Mutating a minibinder against a putative bacterial acetyltransferase

The target was a putative acetyltransferase from bacteria.

Target sequence: MVIHIIKHAEGAPGLRLLGLGPGLLPSDGLKKLQNLFNRNAFWAKDRDLKSIRKMLANSSGVISIWKNKEIIGFGRVTTDCSYRAVIWDVIVEKQYQGSGIGKLVIAEILKMKKLRQICKIYVMTTNQKDFYLQMGFKLEENQYLMIKE

Starting binder: QEPLPVELENKANQTVTIELEDNRVTVTLSDGSRISVVRASDGKARVKAEPAPKPGLTARRTLAEGEEVEIRTPNRKVTVEVKKRGVRIRISK

A model of the two together, with the target as the first chain:
């Protein structure tokens, strides 16, 4: 399978401007990302384009994976570049799930220079525990995840 | 400064990795070759290939609008063309 692995600058401005083929407009990437979320991410449905731009602008690193002109994989990370990082919104287009795309997203995030000195890299998952275990993550046994709403 | 628009055409049937920065794009091929394009403040594009395409030849070119360069990597041909608003990168056998 022939794919393009895109490592975006901070804030992912390239999603607005990247043309994988003639005639791509700056906003095409955001719309395609929105559609990927809506089809595949129960936690990320109905995010409008303004909110997606804000999300990207506040992301320290972004990976997108493309086949032809379509986005088929995505992931982002936030970090203080010194101590901690959190991986968010790892999404793979349904027809490409199980083909290693999610593994590529995680691998490219873990290679980022910004994460080189990070002590702990966190991810929260509802139903993908075994996937992250295979990627070298382990269950946190000594801390609780606390939520304020 | 708007980020450098990039048009990619991949006819080489290989996976490539693309790093996008504000004024730079870097394409890494499966043979390990890296092609980078930087738009300078003078409006020209500076193209660098690593490793150099041939011993003793410069791996660097500066291109004005409408100009292009062809770079032969061990397994592929990469053409970088400077367009009015960005760059076109074409990868072929």
């Amino acid at each position: 399978m022939v794919i393009h692995i895109i490592k975006h600058a901070e804030g992912a401005p390239g999603l607005r401007l990247l043309g994988l083929g003639p005639g791509l407009l700056p906003s095409d990437g955001l719309k395609k990302l929105q559609n990927l979320f809506n089809r595949n991410a129960f936690w990320a449905k109905d995010r409008d384009l303004k909110s997606i731009r804000k999300m990207l602008a506040n992301s320290s690193g972004v990976i997108s994976i493309w086949k032809n002109k379509e986005i088929i994989g995505f992931g982002r990370v936030t970090t203080d570049c010194s101590y901690r990082a959190v991986i968010w919104d790892v999404i793979v287009e349904k027809q490409y799930q199980g083909s290693g795309i999610g593994k590529l997203v995680i691998a490219e995030i873990l290679k980022m220079k910004k994460l080189r000195q990070i002590c702990k890299i966190y991810v929260m998952t509802t139903n993908q525990k075994d996937f992250y275990l295979q990627m070298g993550f382990k269950l946190e046994e000594n801390q609780y995840l606390m939520i304020k709403e | 400064q708007e980020p450098l628009p990039v048009e990619l055409e991949n006819k080489a049937n290989q996976t490539v990795t693309i790093e996008l920065e504000d004024n730079r794009v870097t394409v890494t091929l499966s043979d390990g070759s890296r092609i980078s394009v930087v738009r300078a403040s003078d409006g020209k594009a500076r193209v660098k290939a690593e490793p150099a395409p041939k011993p003793g030849l410069t791996a660097r070119r500066t291109l004005a609008e409408g100009e292009e360069v062809e770079i032969r990597t061990p397994n592929r041909k990469v053409t970088v063309e400077v367009k009015k608003r960005g760059v076109r990168i074409r990868i072929s056998k």

All structures and binding outcomes here were predicted by computer, and none was measured.

The first candidate carried Glu7Phe, in the binder's first strand, where the glutamate lay against target Gly21 and Pro22. Against the starting design, it was predicted to be a better binder, and it became the incumbent. Phe7 only grazed target Gly19, but binder Thr15 gained a hydrogen bond to the backbone of target Met1, and binder Leu20 reached target His8. The benefit may therefore have been indirect.

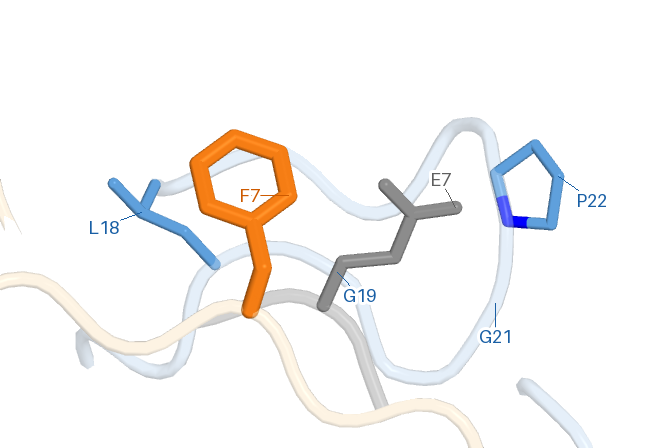
Glu7Phe near target Leu18, Gly19, Gly21 and Pro22, with the old side chain gray, the new one orange and target residues blue. Here and below, any dashes link polar atoms that lie close in one sampled model; the text follows the consensus of the predictions, so the two can differ.

Next came Phe7Tyr, Ile18Met and Glu21Met. Phe7 had grazed target Gly19, and Glu21 target Ala9; Ile18, in the second strand, had touched target His4 and Ile6. The variant was predicted to bind worse. Tyr7 reached target Leu24 and Pro26, but Met18 lost target His4, and binder Thr15 lost its hydrogen bonds to the target backbone, suggesting a loosened strand.

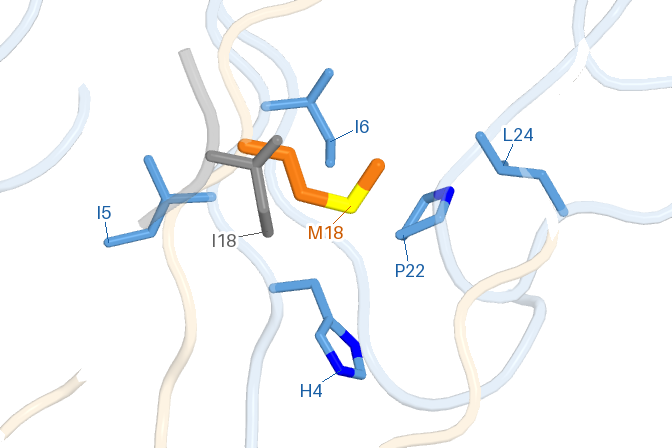
Ile18Met near target His4, Ile5, Ile6, Pro22 and Leu24.

Pro3Trp and Phe7His were then combined with Ile18Met. Pro3, in the binder's opening loop, had rested on target Ala9 and Pro13. These substitutions reduced predicted affinity. Trp3 kept the proline's partners and His7 met target Gly19, while Met18 touched target Leu18 in place of His4. Flexible methionine may have fitted less well than branched isoleucine, though it was never tested alone.

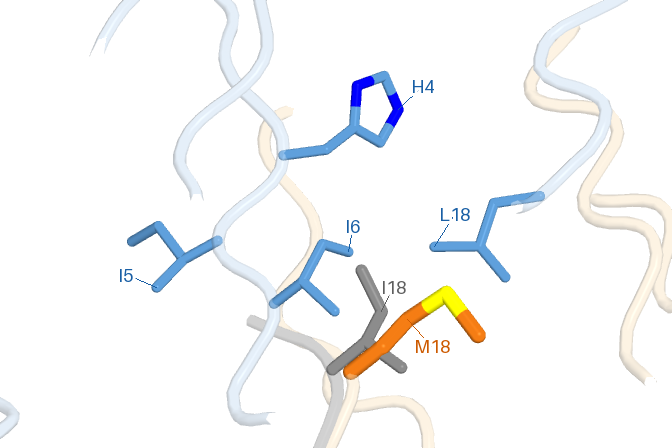
Ile18Met near target His4, Ile5, Ile6 and Leu18.

Glu2Lys reversed the charge of a loop residue that formed a salt bridge with target Arg16. It was predicted to leave the binder poorer than the incumbent. Lys2 found no lasting partner, so losing the attraction to arginine probably explained the decline in this background.

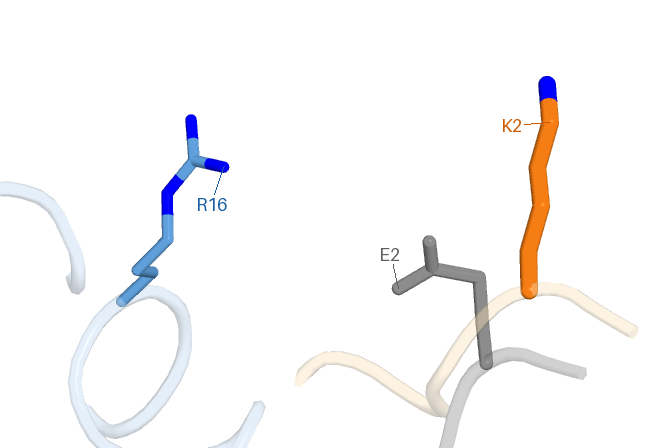
Glu2Lys near target Arg16.

The next candidate combined Pro3Ala, Phe7Tyr, Glu19His and Glu21Gln. Glu19 had leaned on target Lys7, while the other three touched target Ala9, Pro13 and Gly19, mostly lightly. In the model it bound far worse. Ala3 kept only target Pro13, Tyr7 met target Pro26, and His19 stayed on target Lys7. Removing acids near that lysine may have hurt, but the contacts did not explain so large a drop.

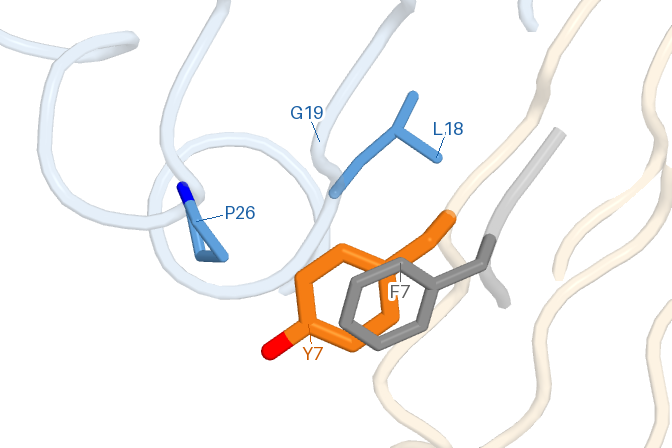
Phe7Tyr near target Leu18, Gly19 and Pro26.

Glu2Gln, Phe7Leu and Glu21Val replaced the salt-bridge partner of target Arg16 and the residues brushing target Gly19 and Ala9. Together they sharply reduced predicted affinity. Neither Gln2 nor Leu7 held on to the target, and the contacts with target Met1 and His8 vanished. The missing salt bridge plausibly contributed.

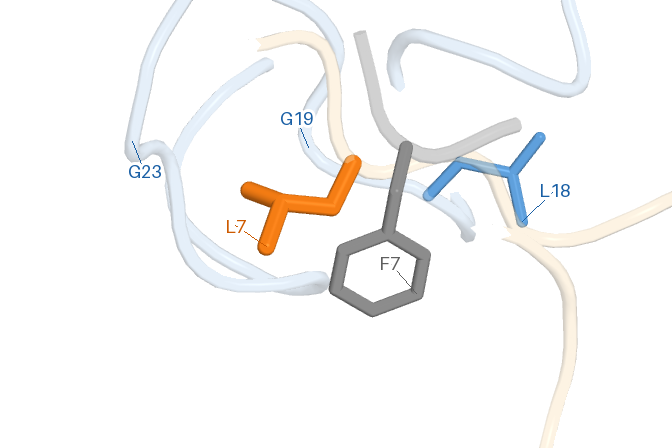
Phe7Leu near target Leu18, Gly19 and Gly23.

Asn10Phe, Leu20Ile and Glu21Pro followed. Asn10 had hydrogen-bonded to target His4. Leu20, next to the lightly engaged Glu21, had touched target Ile6, His8 and Ala9 and made backbone hydrogen bonds with target Lys7 and Ala9. The predicted result was a far poorer binder, which could not be placed reliably on the target. Phenylalanine cannot make asparagine's side-chain hydrogen bonds, and proline can distort a strand's end; either might have mattered.

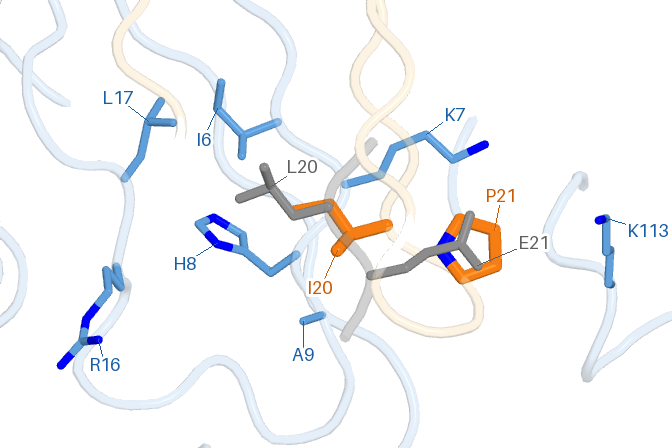
Leu20Ile and Glu21Pro, laid onto the earlier design's pose, near target Ile6, Lys7, His8, Ala9 and Arg16.

Glu2Phe, Asn10Ala and Glu19Val changed the polar residues facing target Arg16, His4 and Lys7, respectively. This variant was computed to bind far worse. The binder shifted, Phe2 had no stable contact, and Ala10 merely skimmed target His4, although Val19 stayed on target Lys7. Losing the hydrogen bond to the histidine may have removed an anchor.

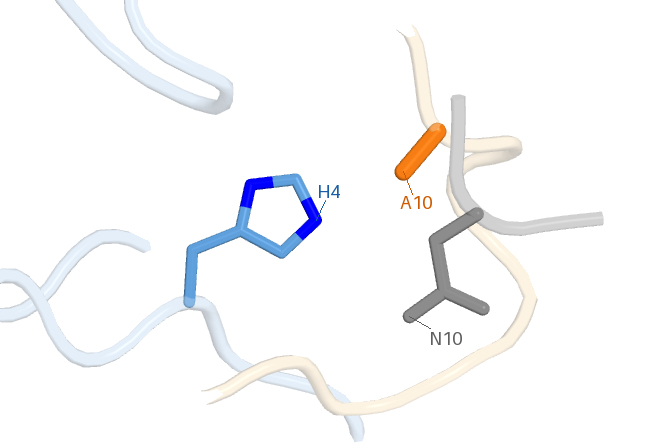
Asn10Ala near target His4.

Another candidate joined Glu2Phe to Leu8Val, Gln14Ile and Leu20Val. Besides Glu2's salt bridge, this involved Leu8's contact with target Leu20, Gln14's slight touch on target Val2 and Ile3, and binder Leu20's seat on target Ile6, His8 and Ala9. The set enhanced predicted affinity and became the incumbent. The binder shifted, both valines kept their backbone hydrogen bonds, and Val20 now met target Pro13 and Gly14. Small, strand-favoring valines may have allowed a better fit, enough to make the salt bridge dispensable.

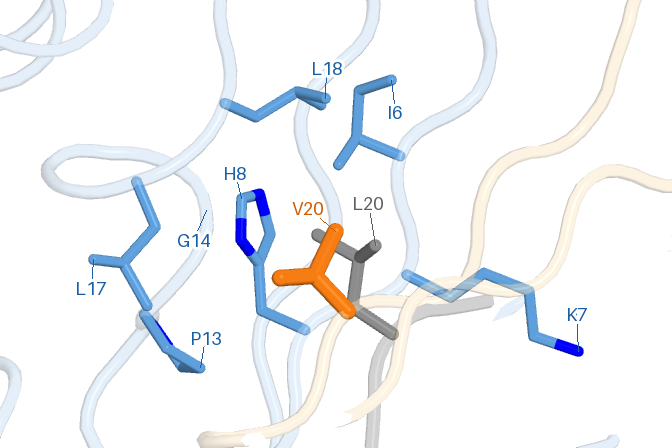
Leu20Val near target Ile6, Lys7, His8, Pro13 and Gly14.

Phe7Leu, Thr15Gln, Ile18Leu and Asp22Pro came next. In this incumbent, Phe7 lay on target Pro26, Thr15 hydrogen-bonded to the backbone of target Ile3, Ile18 touched target Ile6 and Leu18, and Asp22 skimmed the target helix around Arg16. The mutations were predicted to leave a poorer binder. Leu7 lost contact, Gln15 lost the hydrogen bond, and binder Leu18 no longer reached target Leu18. Any of these losses could have contributed.

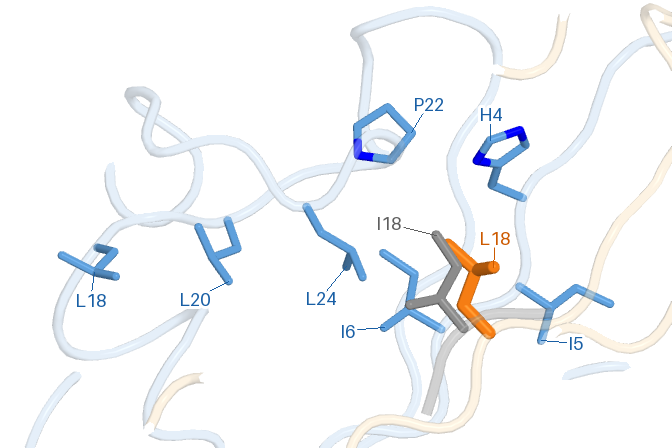
Ile18Leu near target His4, Ile5, Ile6 and Leu18.

Phe7Tyr, Asn10Asp and Thr17Ile altered residues touching, in turn, target Pro26, His4, and Ile5 with Lys7. The variant was predicted to bind better and became the incumbent. Tyr7 settled on target Leu25, Asp10 preserved the hydrogen bond to target His4, and Ile17 kept the threonine's partners. Isoleucine probably suited target Ile5 and the hydrocarbon stem of target Lys7. No mutation could be credited alone, and tyrosine had already appeared in losing candidates.

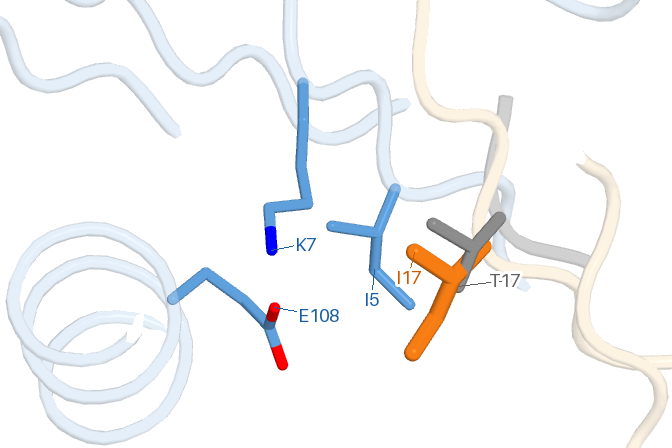
Thr17Ile near target Ile5, Lys7 and Glu108.

Phe2Leu, Tyr7Arg and Glu21Ala removed the rings lying on target Leu18 and Leu25 and an acid just reaching target Lys113. Predicted affinity fell steeply. The binder moved, neither Leu2 nor Arg7 stayed in contact, and binder Val8 lost its backbone hydrogen bond to target Gly23. Charged arginine was probably a poor match for the leucine surface.

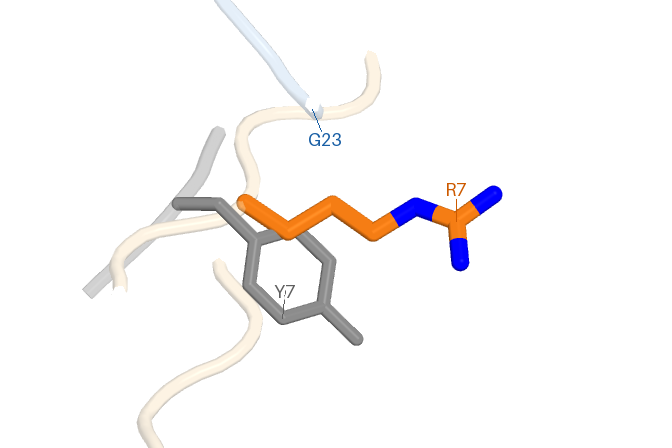
Tyr7Arg near target Gly23, with the old binder laid onto the new pose.

Glu81Lys changed a residue in the binder's eighth strand that had no persistent target contact. It was predicted to leave binding essentially unchanged, and the incumbent stayed. Lys81 also made no contact, presumably leaving the charge reversal too remote to matter.

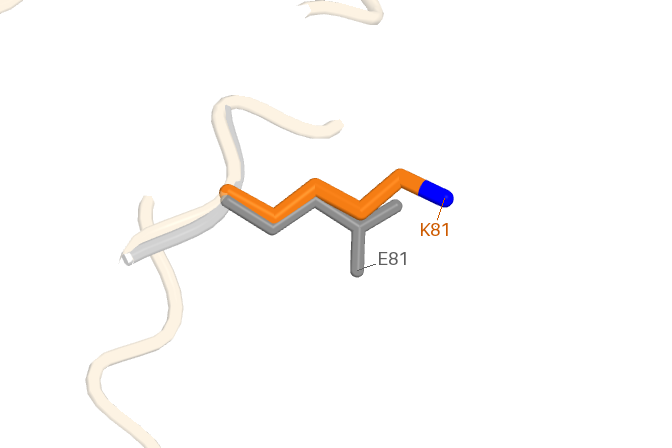
Glu81Lys, with no target residue close enough to be drawn.

Pro3Leu, Tyr7Thr and Val8His replaced residues resting on target Leu18, Leu25 and Gly23, respectively. The variant bound far worse in the model. It docked differently, with Leu3 disengaged and Thr7 and His8 only brushing target Gly98 and Ser99. Losing the ring while crowding position 8 may have undone the first strand's fit.

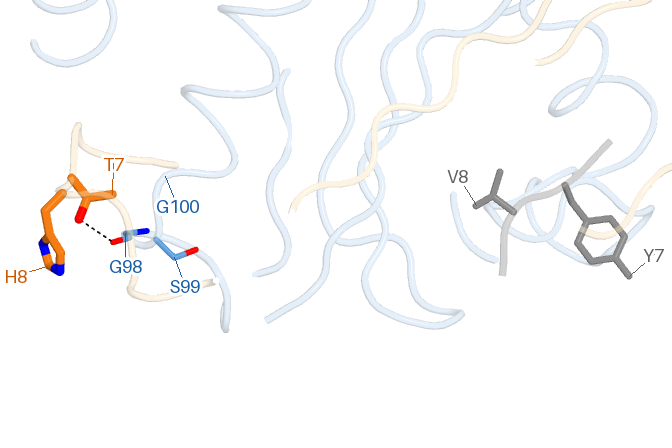
Tyr7Thr and Val8His near target Gly98, Ser99 and Gly100, with the old binder laid onto the new pose.

Arg24Lys exchanged a third-strand residue that did not regularly touch the target. The substitution was about neutral for predicted affinity and was not kept. Lys24 retained the charge and likewise stayed out of the interface.

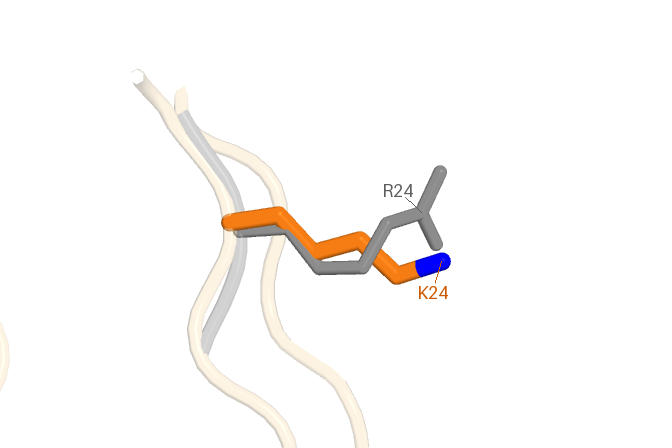
Arg24Lys, with no target residue close enough to be drawn.

Phe2Lys, Pro3Val and Pro51Val followed. Phe2 and Pro3 had both rested on target Leu18, whereas Pro51, in the fifth strand, had no lasting contact. The prediction was a better binder, which became the incumbent. Val3 covered target Pro13, Gly14 and Leu18, Lys2 grazed target Pro13, and binder Gln1 gained a hydrogen bond to target Arg16; Val51 remained uninvolved. The loop probably fitted the helix better. Lysine at position 2, harmful earlier, no longer displaced a salt bridge.

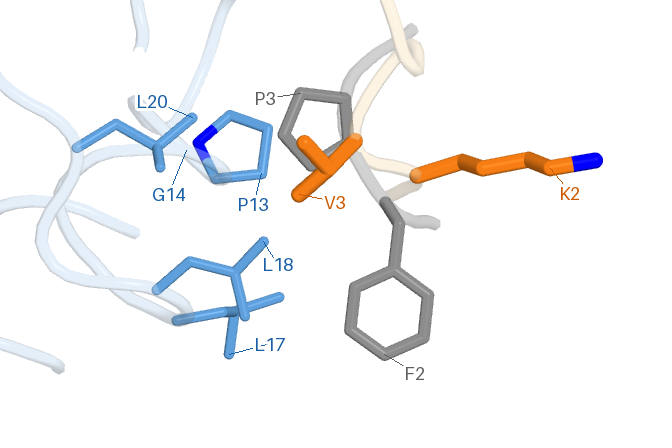
Pro3Val and Phe2Lys near target Pro13, Gly14, Leu17, Leu18 and Leu20.

Val3Ile, Val8Ile and Val20Leu each enlarged a valine. Val3 had sat on the target's Pro13 helix, Val8 on target Gly23, and Val20 on target His8, Ala9 and Leu24. This variant was predicted to bind far worse. Ile3 kept only target Pro13, Ile8 retained just its backbone hydrogen bond, and binder Leu20 switched to target Ile6 and Leu20. The added bulk may have disrupted the close fit that had developed.

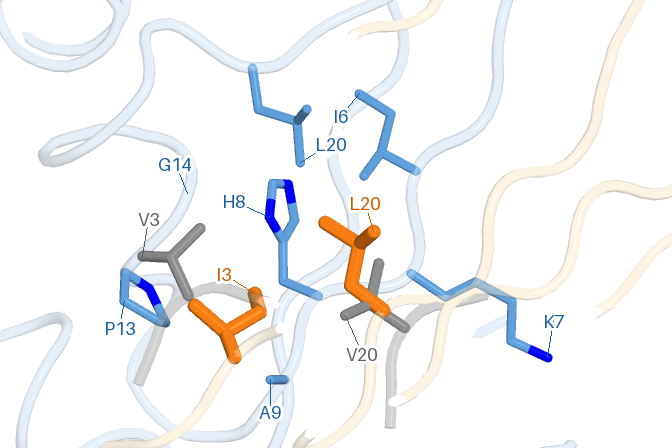
Val20Leu and Val3Ile near target Ile6, His8, Ala9, Pro13, Gly14 and Leu20.

Tyr7Asp, Val8Ala and Ile17Val shrank the residues touching target Leu25, Gly23, and Ile5 with Lys7. They greatly reduced predicted affinity, and no trustworthy binding arrangement emerged. With no contacts to inspect, lost nonpolar surface and a charge beside target Leu25 were only plausible causes.

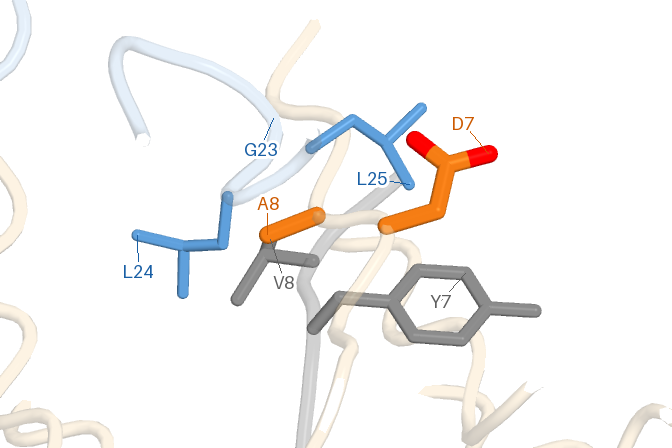
Tyr7Asp and Val8Ala near target Gly23, Leu24 and Leu25.

The best design overall came from the Phe2Lys, Pro3Val and Pro51Val candidate. It was predicted to bind far better than the start, with a confidently modelled interface. Relative to the start, it carried Glu2Lys, Pro3Val, Glu7Tyr, Leu8Val, Asn10Asp, Gln14Ile, Thr17Ile, Leu20Val and Pro51Val.

Final binder: QKVLPVYVEDKANITVIIEVEDNRVTVTLSDGSRISVVRASDGKARVKAEVAPKPGLTARRTLAEGEEVEIRTPNRKVTVEVKKRGVRIRISK

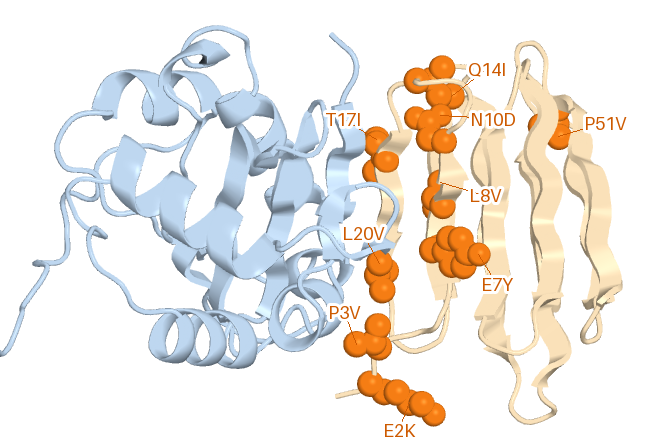
The final complex, with the target pale blue, the binder pale orange and side chains that differ from the start as orange spheres.

The predictions favored a binder that paired with the target's first strand, through backbone hydrogen bonds from binder Val16, Ile18 and Val20 to target Ile3, Ile5, Lys7 and Ala9. Beta-branched side chains suited this stretch: Thr15 to bond with the target backbone, isoleucines at 17 and 18, and valine at 20. Binder Glu19 stayed beside target Lys7. Elsewhere, the favored binder had a hydrogen-bonding Asn or Asp at 10 for target His4, an aromatic ring at 7, finally tyrosine on target Leu25, and compact valines at 8 and 3 for target Gly23 and the Pro13 helix. Target Arg16 accepted a polar partner, first binder Glu2 and later Gln1.

The predictions disfavored candidates that enlarged the valines, put small or charged residues in place of the ring at 7, or gave up the hydrogen bond to target His4, although these changes always came in groups. The single mutations away from the interface made little predicted difference.